Researcher: The target is an N-terminal phage integrase SAM-like domain-containing protein from Bacillota.

Target sequence: MTFADFIQLYMKDFEERVKPSTKANKVHPIELKIILFFGKKVLEGIKPTDVHKWQNELKNYRNKNSEGYSETYLRSINNQLTAIFNYAVKYYGLKENPCHKAGTSL

Starting nanobody, numbered sequentially along its chain: QVQLQESGGGLVQPGGSLRLSCAASGTGSISNFAGWYRQAPGKERELVASILGYSNIYYAESVEGRFTISRDNVKNTLYLQMNSLKPEDTAMYYCRDVISQSWGQGTQVTVSS

Backbone model:
Amino acid sequence: MTFADFIQLYMKDFEERVKPSTKANKVHPIELKIILFFGKKVLEGIKPTDVHKWQNELKNYRNKNSEGYSETYLRSINNQLTAIFNYAVKYYGLKENPCHKAGTSL
Amino acid sequence: QVQLQESGGGLVQPGGSLRLSCAASGTGSISNFAGWYRQAPGKERELVASILGYSNIYYAESVEGRFTISRDNVKNTLYLQMNSLKPEDTAMYYCRDVISQSWGQGTQVTVSS
Repeated sequence: MTFADFIQLYMKDFEERVKPSTKANKVHPIELKIILFFGKKVLEGIKPTDVHKWQNELKNYRNKNSEGYSETYLRSINNQLTAIFNYAVKYYGLKENPCHKAGTSL
Repeated sequence: QVQLQESGGGLVQPGGSLRLSCAASGTGSISNFAGWYRQAPGKERELVASILGYSNIYYAESVEGRFTISRDNVKNTLYLQMNSLKPEDTAMYYCRDVISQSWGQGTQVTVSS
């Protein structure tokens, strides 16, 4: 199954817990960034090097004003990805969380 | 690659309404992960509304309560219903398929008194 297939199951499982009719302004944009990078990848084929590459792309991002993401926001993004993969390990048969060897704190 | 085409833009008075449509062409299909972005002249393209999966819907604060994103799975079309339009909503509007990362060509929305 792809990451996109898995994330639909993940989101459905947490739908009532996370929100009413509108997603919080922090969580949905973070999920969007995650899905943009990982969506087509095979879930069990995602390696720590894929996570590291994604983290570097986020760190190097700059807008029109040459502004990057804050350290706090980068940490929030990493925490969300780690939580998603932890869920896959616990409930969907993933063997290891690839974020652990990519240097994530969680 | 999914080819996307927007339509439904135009000139409208403040307080008016428009409905934008986005369809995949050929044998492609727009995914369950899709959204609408807009870009005003001289500004960054910004997320307006998105659907991630079945019912995970986001609206930017500036449009919440006025805009509604929806998807017709039979017609394979993504919609943006825009009500109570304001001059600050003037922009080129783009749809995006999140899975393929494809963008549409854009449709212009102009709100002027």

Modeller: All structures and outcomes here are computed, so the rankings reflect predictions rather than measured affinities.

Researcher: What do the binder substitutions Asn56Ser in CDR2 and Val98Phe in CDR3 do?

Modeller: The modelled interaction gets stronger, and this design becomes the baseline. Ser56 keeps asparagine's hydrogen bonds to target His28 and Glu31. Phe98 rests against target Leu32 and Leu36, giving up valine's contact with Ile35. The ring may cover those leucines better, but either substitution could be responsible.

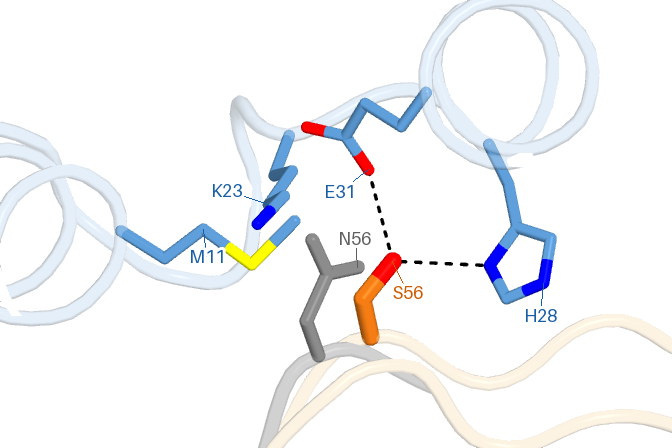
Asn56Ser near target His28 and Glu31, with the old side chain gray, the new one orange and target residues blue. Throughout, dashed lines are the polar contacts of just the one model drawn; the discussion ignores those that don't recur across predictions.

Researcher: What about Ser55Lys with Ser100Thr?

Modeller: The design ranks about level, so the baseline stays. Either side chain at binder position 55 only grazes target Glu15, and position 100 makes no lasting contact. Binder Ser56 loses its hydrogen bond to target Glu31 without evident cost.

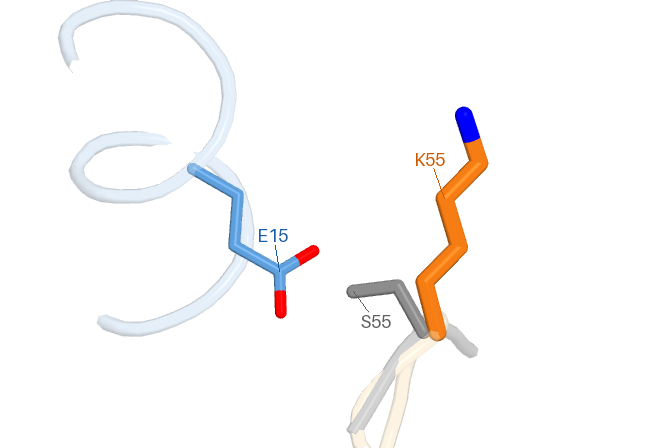
Ser55Lys beside target Glu15.

Researcher: And Phe33Tyr in CDR1 with Tyr54Arg in CDR2?

Modeller: This scores above the baseline, and both are carried forward. Tyr54 merely brushed target Gln8, whereas Arg54 lies against target Glu15 and makes a backbone hydrogen bond with it. A positive side chain plausibly suits that acidic spot. Tyr33 keeps target Gln8 and Met11 but releases Ile7 and Ile35. Elsewhere the binder gains packing and loses hydrogen bonds, so the credit is hard to divide.

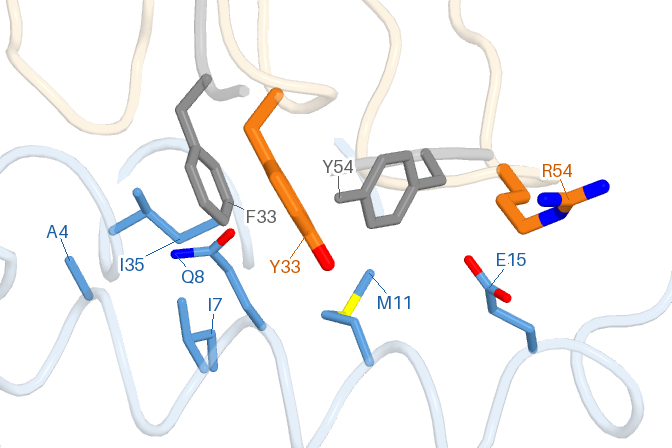
Phe33Tyr and Tyr54Arg with target Gln8, Met11 and Glu15.

Researcher: How do Ile57Ser and Arg96Glu fare?

Modeller: They rank far lower, with no reliable pose. Ile57 only skimmed target Asn25 and His28, while Arg96 leaned on target Leu36. Reversing a charge or removing hydrophobic bulk might unsettle the binder's loops, but that is conjecture.

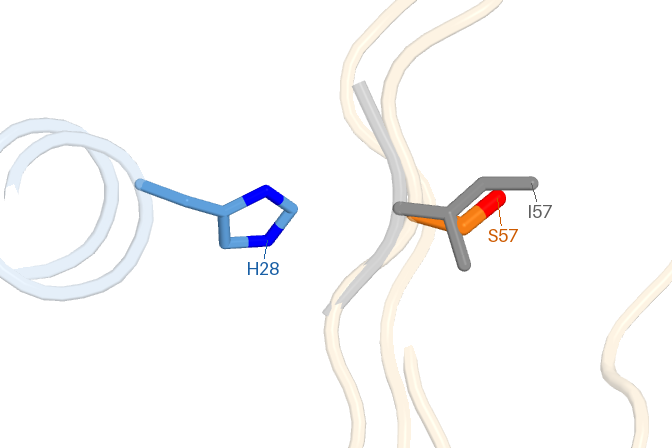
Ile57Ser laid onto the earlier design's pose, near target His28.

Researcher: What happens with Tyr33Ser and Ile57Val?

Modeller: The modelled interaction gets weaker. Tyr33 covered target Gln8 and Met11, but serine scarcely reaches Met11. Val57 keeps isoleucine's faint contacts, making the missing ring the likelier cause.

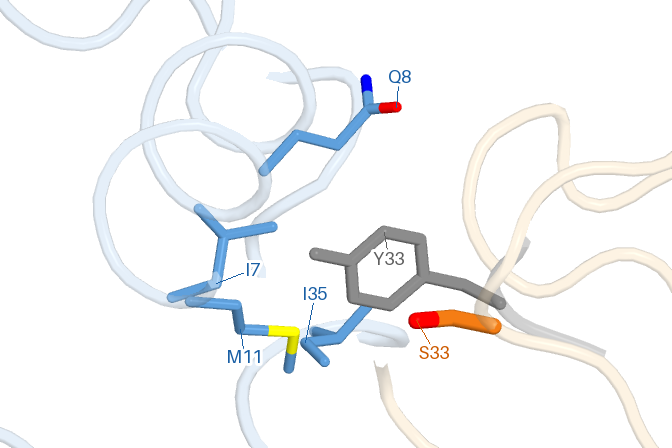
Tyr33Ser with target Gln8 and Met11.

Researcher: And Ile51Asn with Arg54Tyr?

Modeller: That design is far inferior by the score. Tyr54 still meets target Glu15, but without the positive charge or backbone hydrogen bond, and binder Ser56 loses its bond to target His28. Position 51 hardly touches the target either way, though a polar residue there might disturb the support for CDR2.

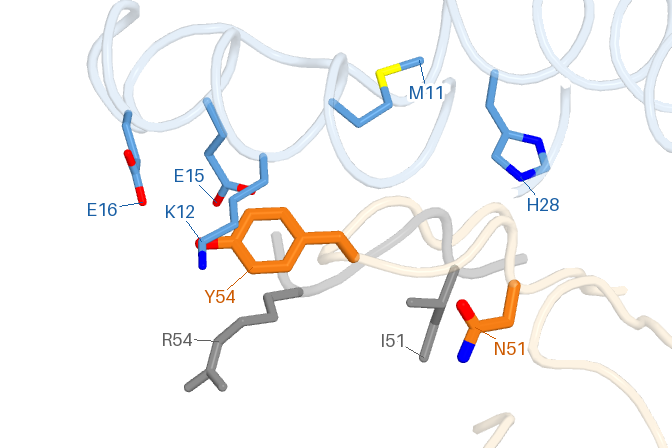
Arg54Tyr and Ile51Asn with target Glu15 and His28.

Researcher: What comes of Ser50Asn with Ser56Arg?

Modeller: They score far below the baseline. Both serines hydrogen-bonded to target His28, and neither replacement does. Arg56 forms salt bridges with target Glu15 and Glu31, but the pose shifts and binder Leu52 leaves target Met11 and His28. The new charge pairs apparently cannot make up for the close fit of small side chains.

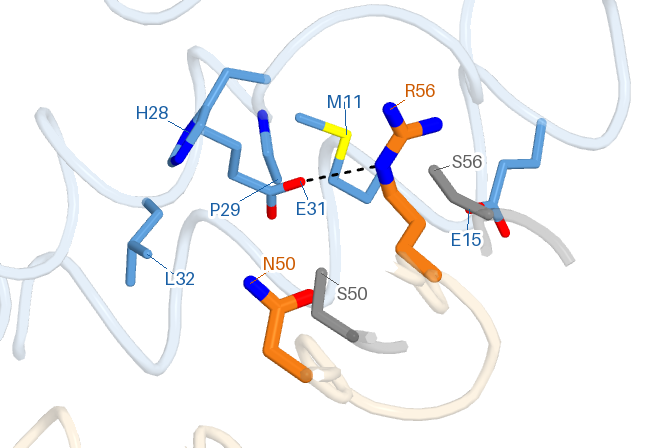
Ser56Arg and Ser50Asn among target Glu15, His28 and Glu31.

Researcher: How about Ser55His and Tyr58Ser?

Modeller: The design ranks much lower. His55 makes fuller contact with target Glu15, but Ser58 barely reaches target Pro29, where tyrosine lay across both His28 and Pro29. The binder shifts, and its Ser50 and Leu52 also lose target His28, suggesting that the ring helps seat CDR2.

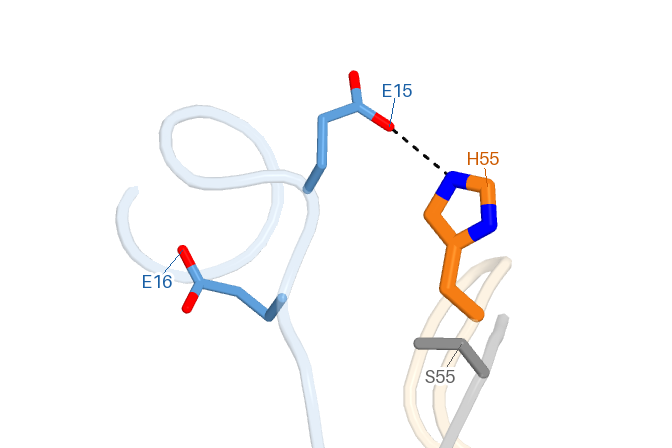
Ser55His beside target Glu15 and Glu16.

Researcher: What about Leu52Thr with Gln101Tyr?

Modeller: The modelled interaction gets much weaker, and the binder cannot be placed with confidence. Leu52 nestled among target Met11, His28, Glu31, Leu32 and Ile35, a site threonine is probably too short and polar to fill. Gln101 hydrogen-bonded to the backbone of target Leu36, so either replacement could matter.

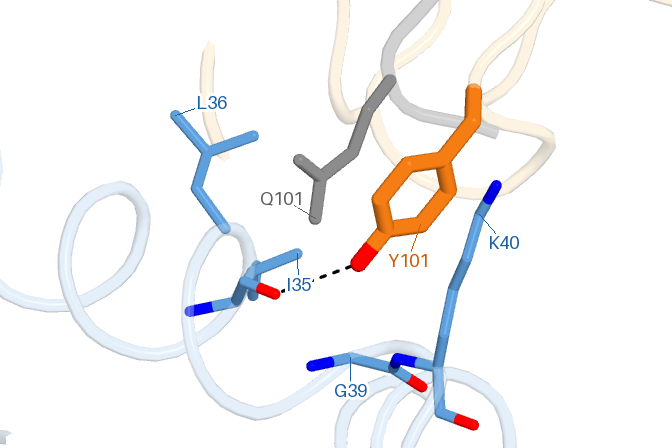
Gln101Tyr with target Leu36, Gly39 and Lys40.

Researcher: And Ser55Gly with Gln101Thr?

Modeller: By the score, this is greatly inferior. Thr101 just grazes target Leu36, losing glutamine's hydrogen bond to that backbone and its contact with target Lys40, probably for lack of reach. Gly55 remains peripheral but may loosen CDR2, since binder Arg54 loses its backbone bond with target Glu15.

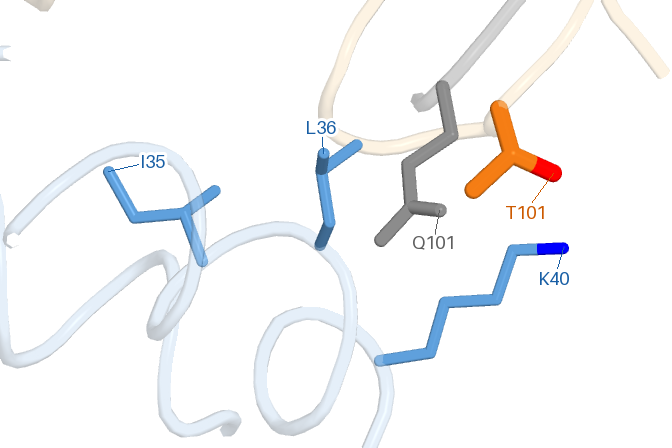
Gln101Thr with target Ile35, Leu36 and Lys40.

Researcher: What do Ser55Asp and Phe98Tyr give?

Modeller: A design that ranks far lower. Asp55 brings a negative charge close to target Glu15, while Tyr98 keeps target Leu32 but loses Leu36, and the pose shifts. Charge repulsion and a hydroxyl on a hydrophobic patch are both plausible penalties.

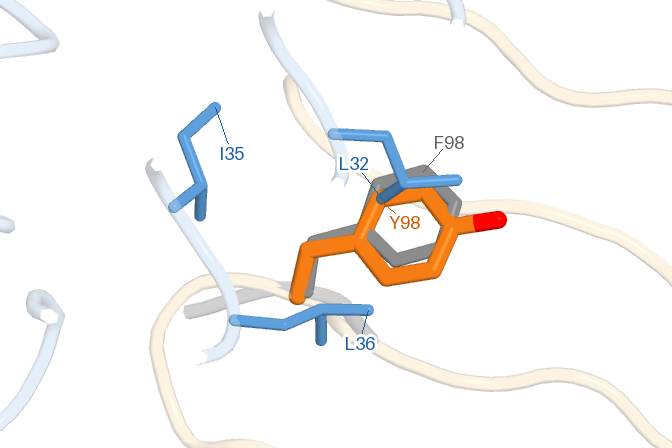
Phe98Tyr with target Leu32, Ile35 and Leu36.

Researcher: How about Ser29Phe in CDR1 with Ser55Lys?

Modeller: The pair is superior by the score and joins the baseline. The contacts don't explain why: binder position 29 has no steady partner before or after, Lys55 only brushes target Glu15 as serine did, and binder Leu52 loses target Met11. Lysine may offer some charge attraction, though it brought no gain earlier alongside Ser100Thr.

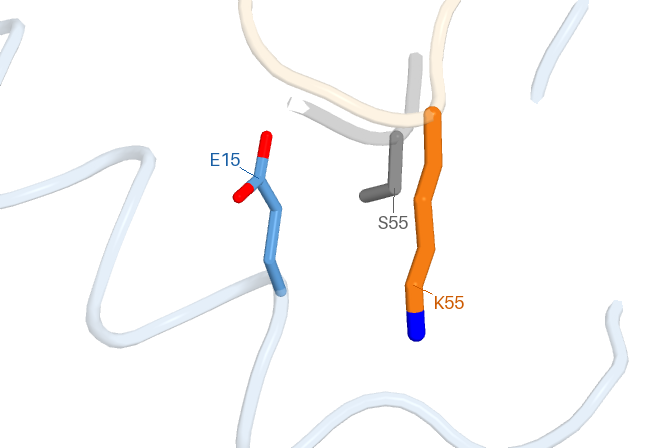
Ser55Lys near target Glu15.

Researcher: And Leu52Ile with Ile57Phe?

Modeller: They score far below the new baseline, with no clear cause in the contacts. Ile52 meets the same target residues as leucine, and Phe57 skims a wider stretch than isoleucine, now including target Ser21, Lys23 and Ala24. The altered branching or the bulkier ring may fit poorly.

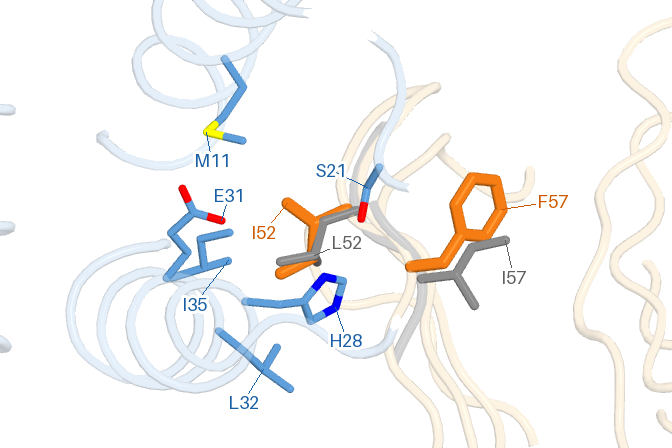
Leu52Ile and Ile57Phe with target Ser21, His28, Leu32 and Ile35.

Researcher: What happens with Ser50Leu and Phe98Gly?

Modeller: The modelled interaction becomes far weaker, and no dependable pose emerges. Leucine cannot supply serine's hydrogen bond to target His28, and glycine has no side chain to cover target Leu32 and Leu36. Either loss might suffice.

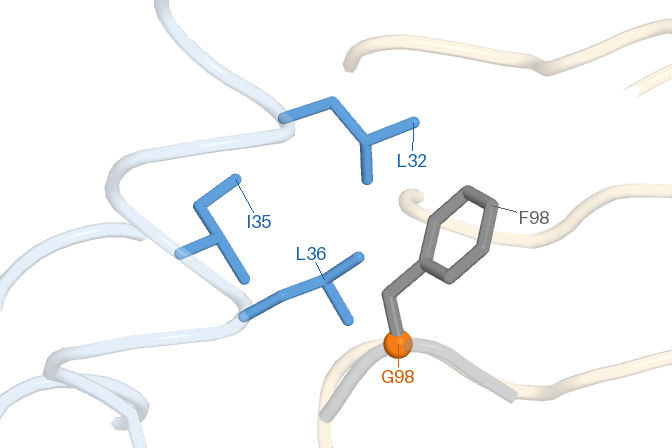
Phe98Gly laid onto the earlier design's pose, by target Leu32 and Leu36.

Researcher: What about Tyr58Ser paired with Arg96Leu?

Modeller: That ranks much lower. The pose shifts, and Ser58 meets target Val27 instead of His28 and Pro29. Position 96 only grazes target Leu36 with either residue. Binder Ser50 and Leu52 lose target His28, just as in the other Tyr58Ser design, strengthening the inference that tyrosine anchors this region.

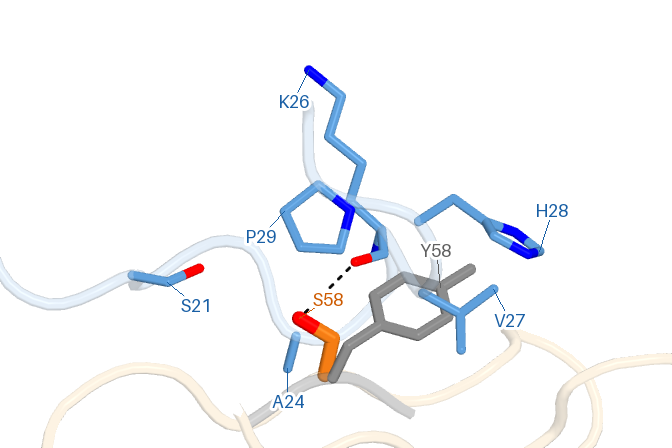
Tyr58Ser with target Val27, His28 and Pro29.

Researcher: And Lys55Arg with Gln101Arg?

Modeller: It scores below the baseline. The binder adopts a different pose, with Arg101 against target Leu9 and Lys12 instead of Leu36 and Lys40, and Arg55 without lysine's light touch on target Glu15. Arginine seems a poor stand-in for glutamine, although its effect is not isolated.

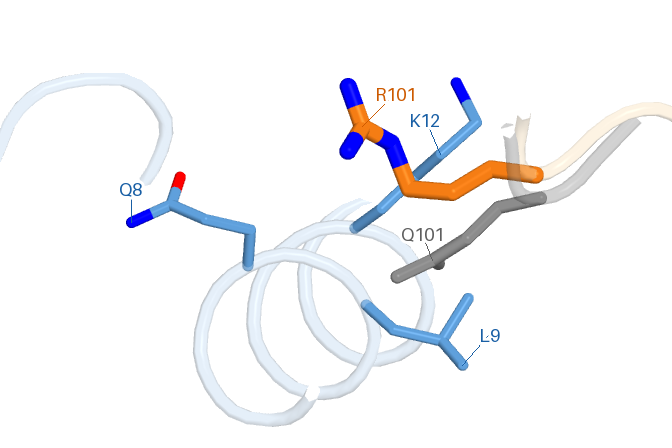
Gln101Arg near target Leu9 and Lys12, with the old binder laid onto the new pose.

Researcher: How do Leu52Gln and Ile99Thr fare?

Modeller: They are far inferior by the score, leaving the pose uncertain. Leu52 sat among target His28, Glu31, Leu32 and Ile35, and Ile99 against target Ala4 and Gln8. Both replacements are more polar, which probably undermines that packing.

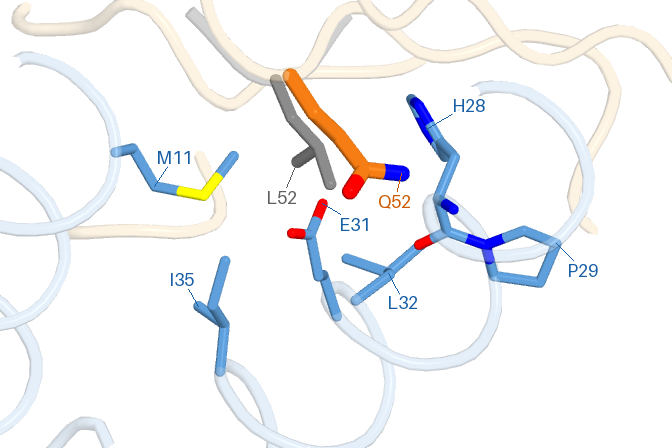
Leu52Gln laid onto the earlier design's pose, among target His28, Glu31, Leu32 and Ile35.

Researcher: What of Ser50Thr with Ile99Tyr?

Modeller: The design ranks far lower and has no trustworthy placement. Threonine retains a hydroxyl, but its extra methyl may crowd target His28. Alternatively, tyrosine may be too large for isoleucine's place by target Ala4 and Gln8.

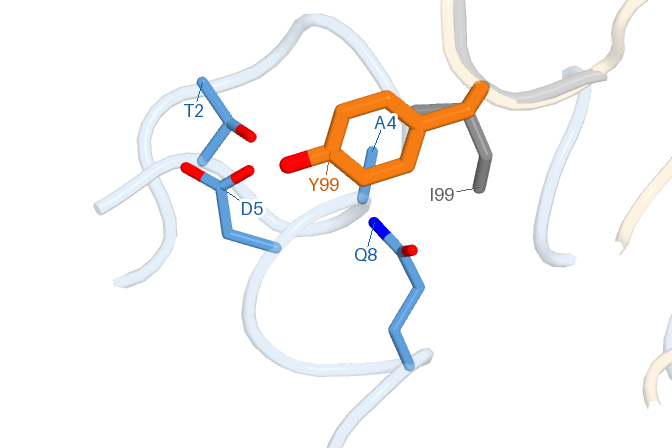
Ile99Tyr laid onto the earlier design's pose, near target Ala4 and Gln8.

Researcher: And Phe98Leu with Ser100Lys?

Modeller: The modelled interaction gets weaker. Leu98 holds target Leu32 but loses Leu36, while Lys100, like serine, hardly reaches target Lys40. Binder Leu52 regains target Met11, yet that apparently fails to offset the reduced coverage at position 98.

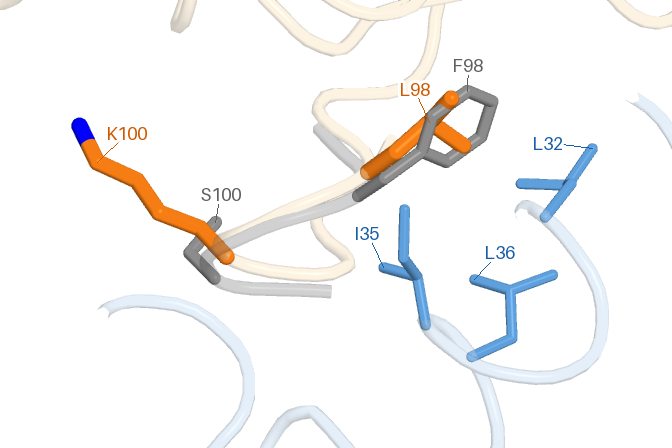
Phe98Leu and Ser100Lys with target Leu32, Ile35 and Leu36.

Researcher: Which design is best overall?

Modeller: The one carrying Ser29Phe, Phe33Tyr, Tyr54Arg, Ser55Lys, Asn56Ser and Val98Phe. It ranks far above the start, and its interface is predicted with confidence.

Final sequence: QVQLQESGGGLVQPGGSLRLSCAASGTGFISNYAGWYRQAPGKERELVASILGRKSIYYAESVEGRFTISRDNVKNTLYLQMNSLKPEDTAMYYCRDFISQSWGQGTQVTVSS

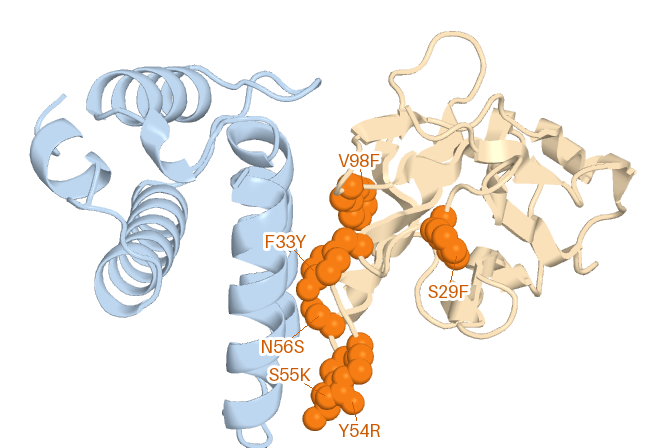
The whole final complex, with the target pale blue, the binder pale orange and side chains that differ from the start as orange spheres.

Researcher: So what does this target want from a binder?

Modeller: The predictions favor a snug hydrophobic centre ringed by polar contacts, though paired substitutions make each position's preference an inference. In CDR2, that means leucine at 52 against target His28, Glu31, Leu32 and Ile35, small serines at 50 and 56 hydrogen-bonding to target His28, and tyrosine at 58 over target His28 and Pro29. Arginine at 54 adds a backbone hydrogen bond and, in the final design, a salt bridge with target Glu15.

In CDR3, they favor phenylalanine at 98 spanning target Leu32 and Leu36, isoleucine at 99 against target Ala4 and Gln8, and glutamine at 101 reaching the backbone of target Leu36. In CDR1, an aromatic ring at 33 covers target Gln8 and Met11.

They disfavor designs that remove those rings, enlarge the serines, put a polar or differently branched residue at 52, replace binder Gln101, or bring negative charge near target Glu15.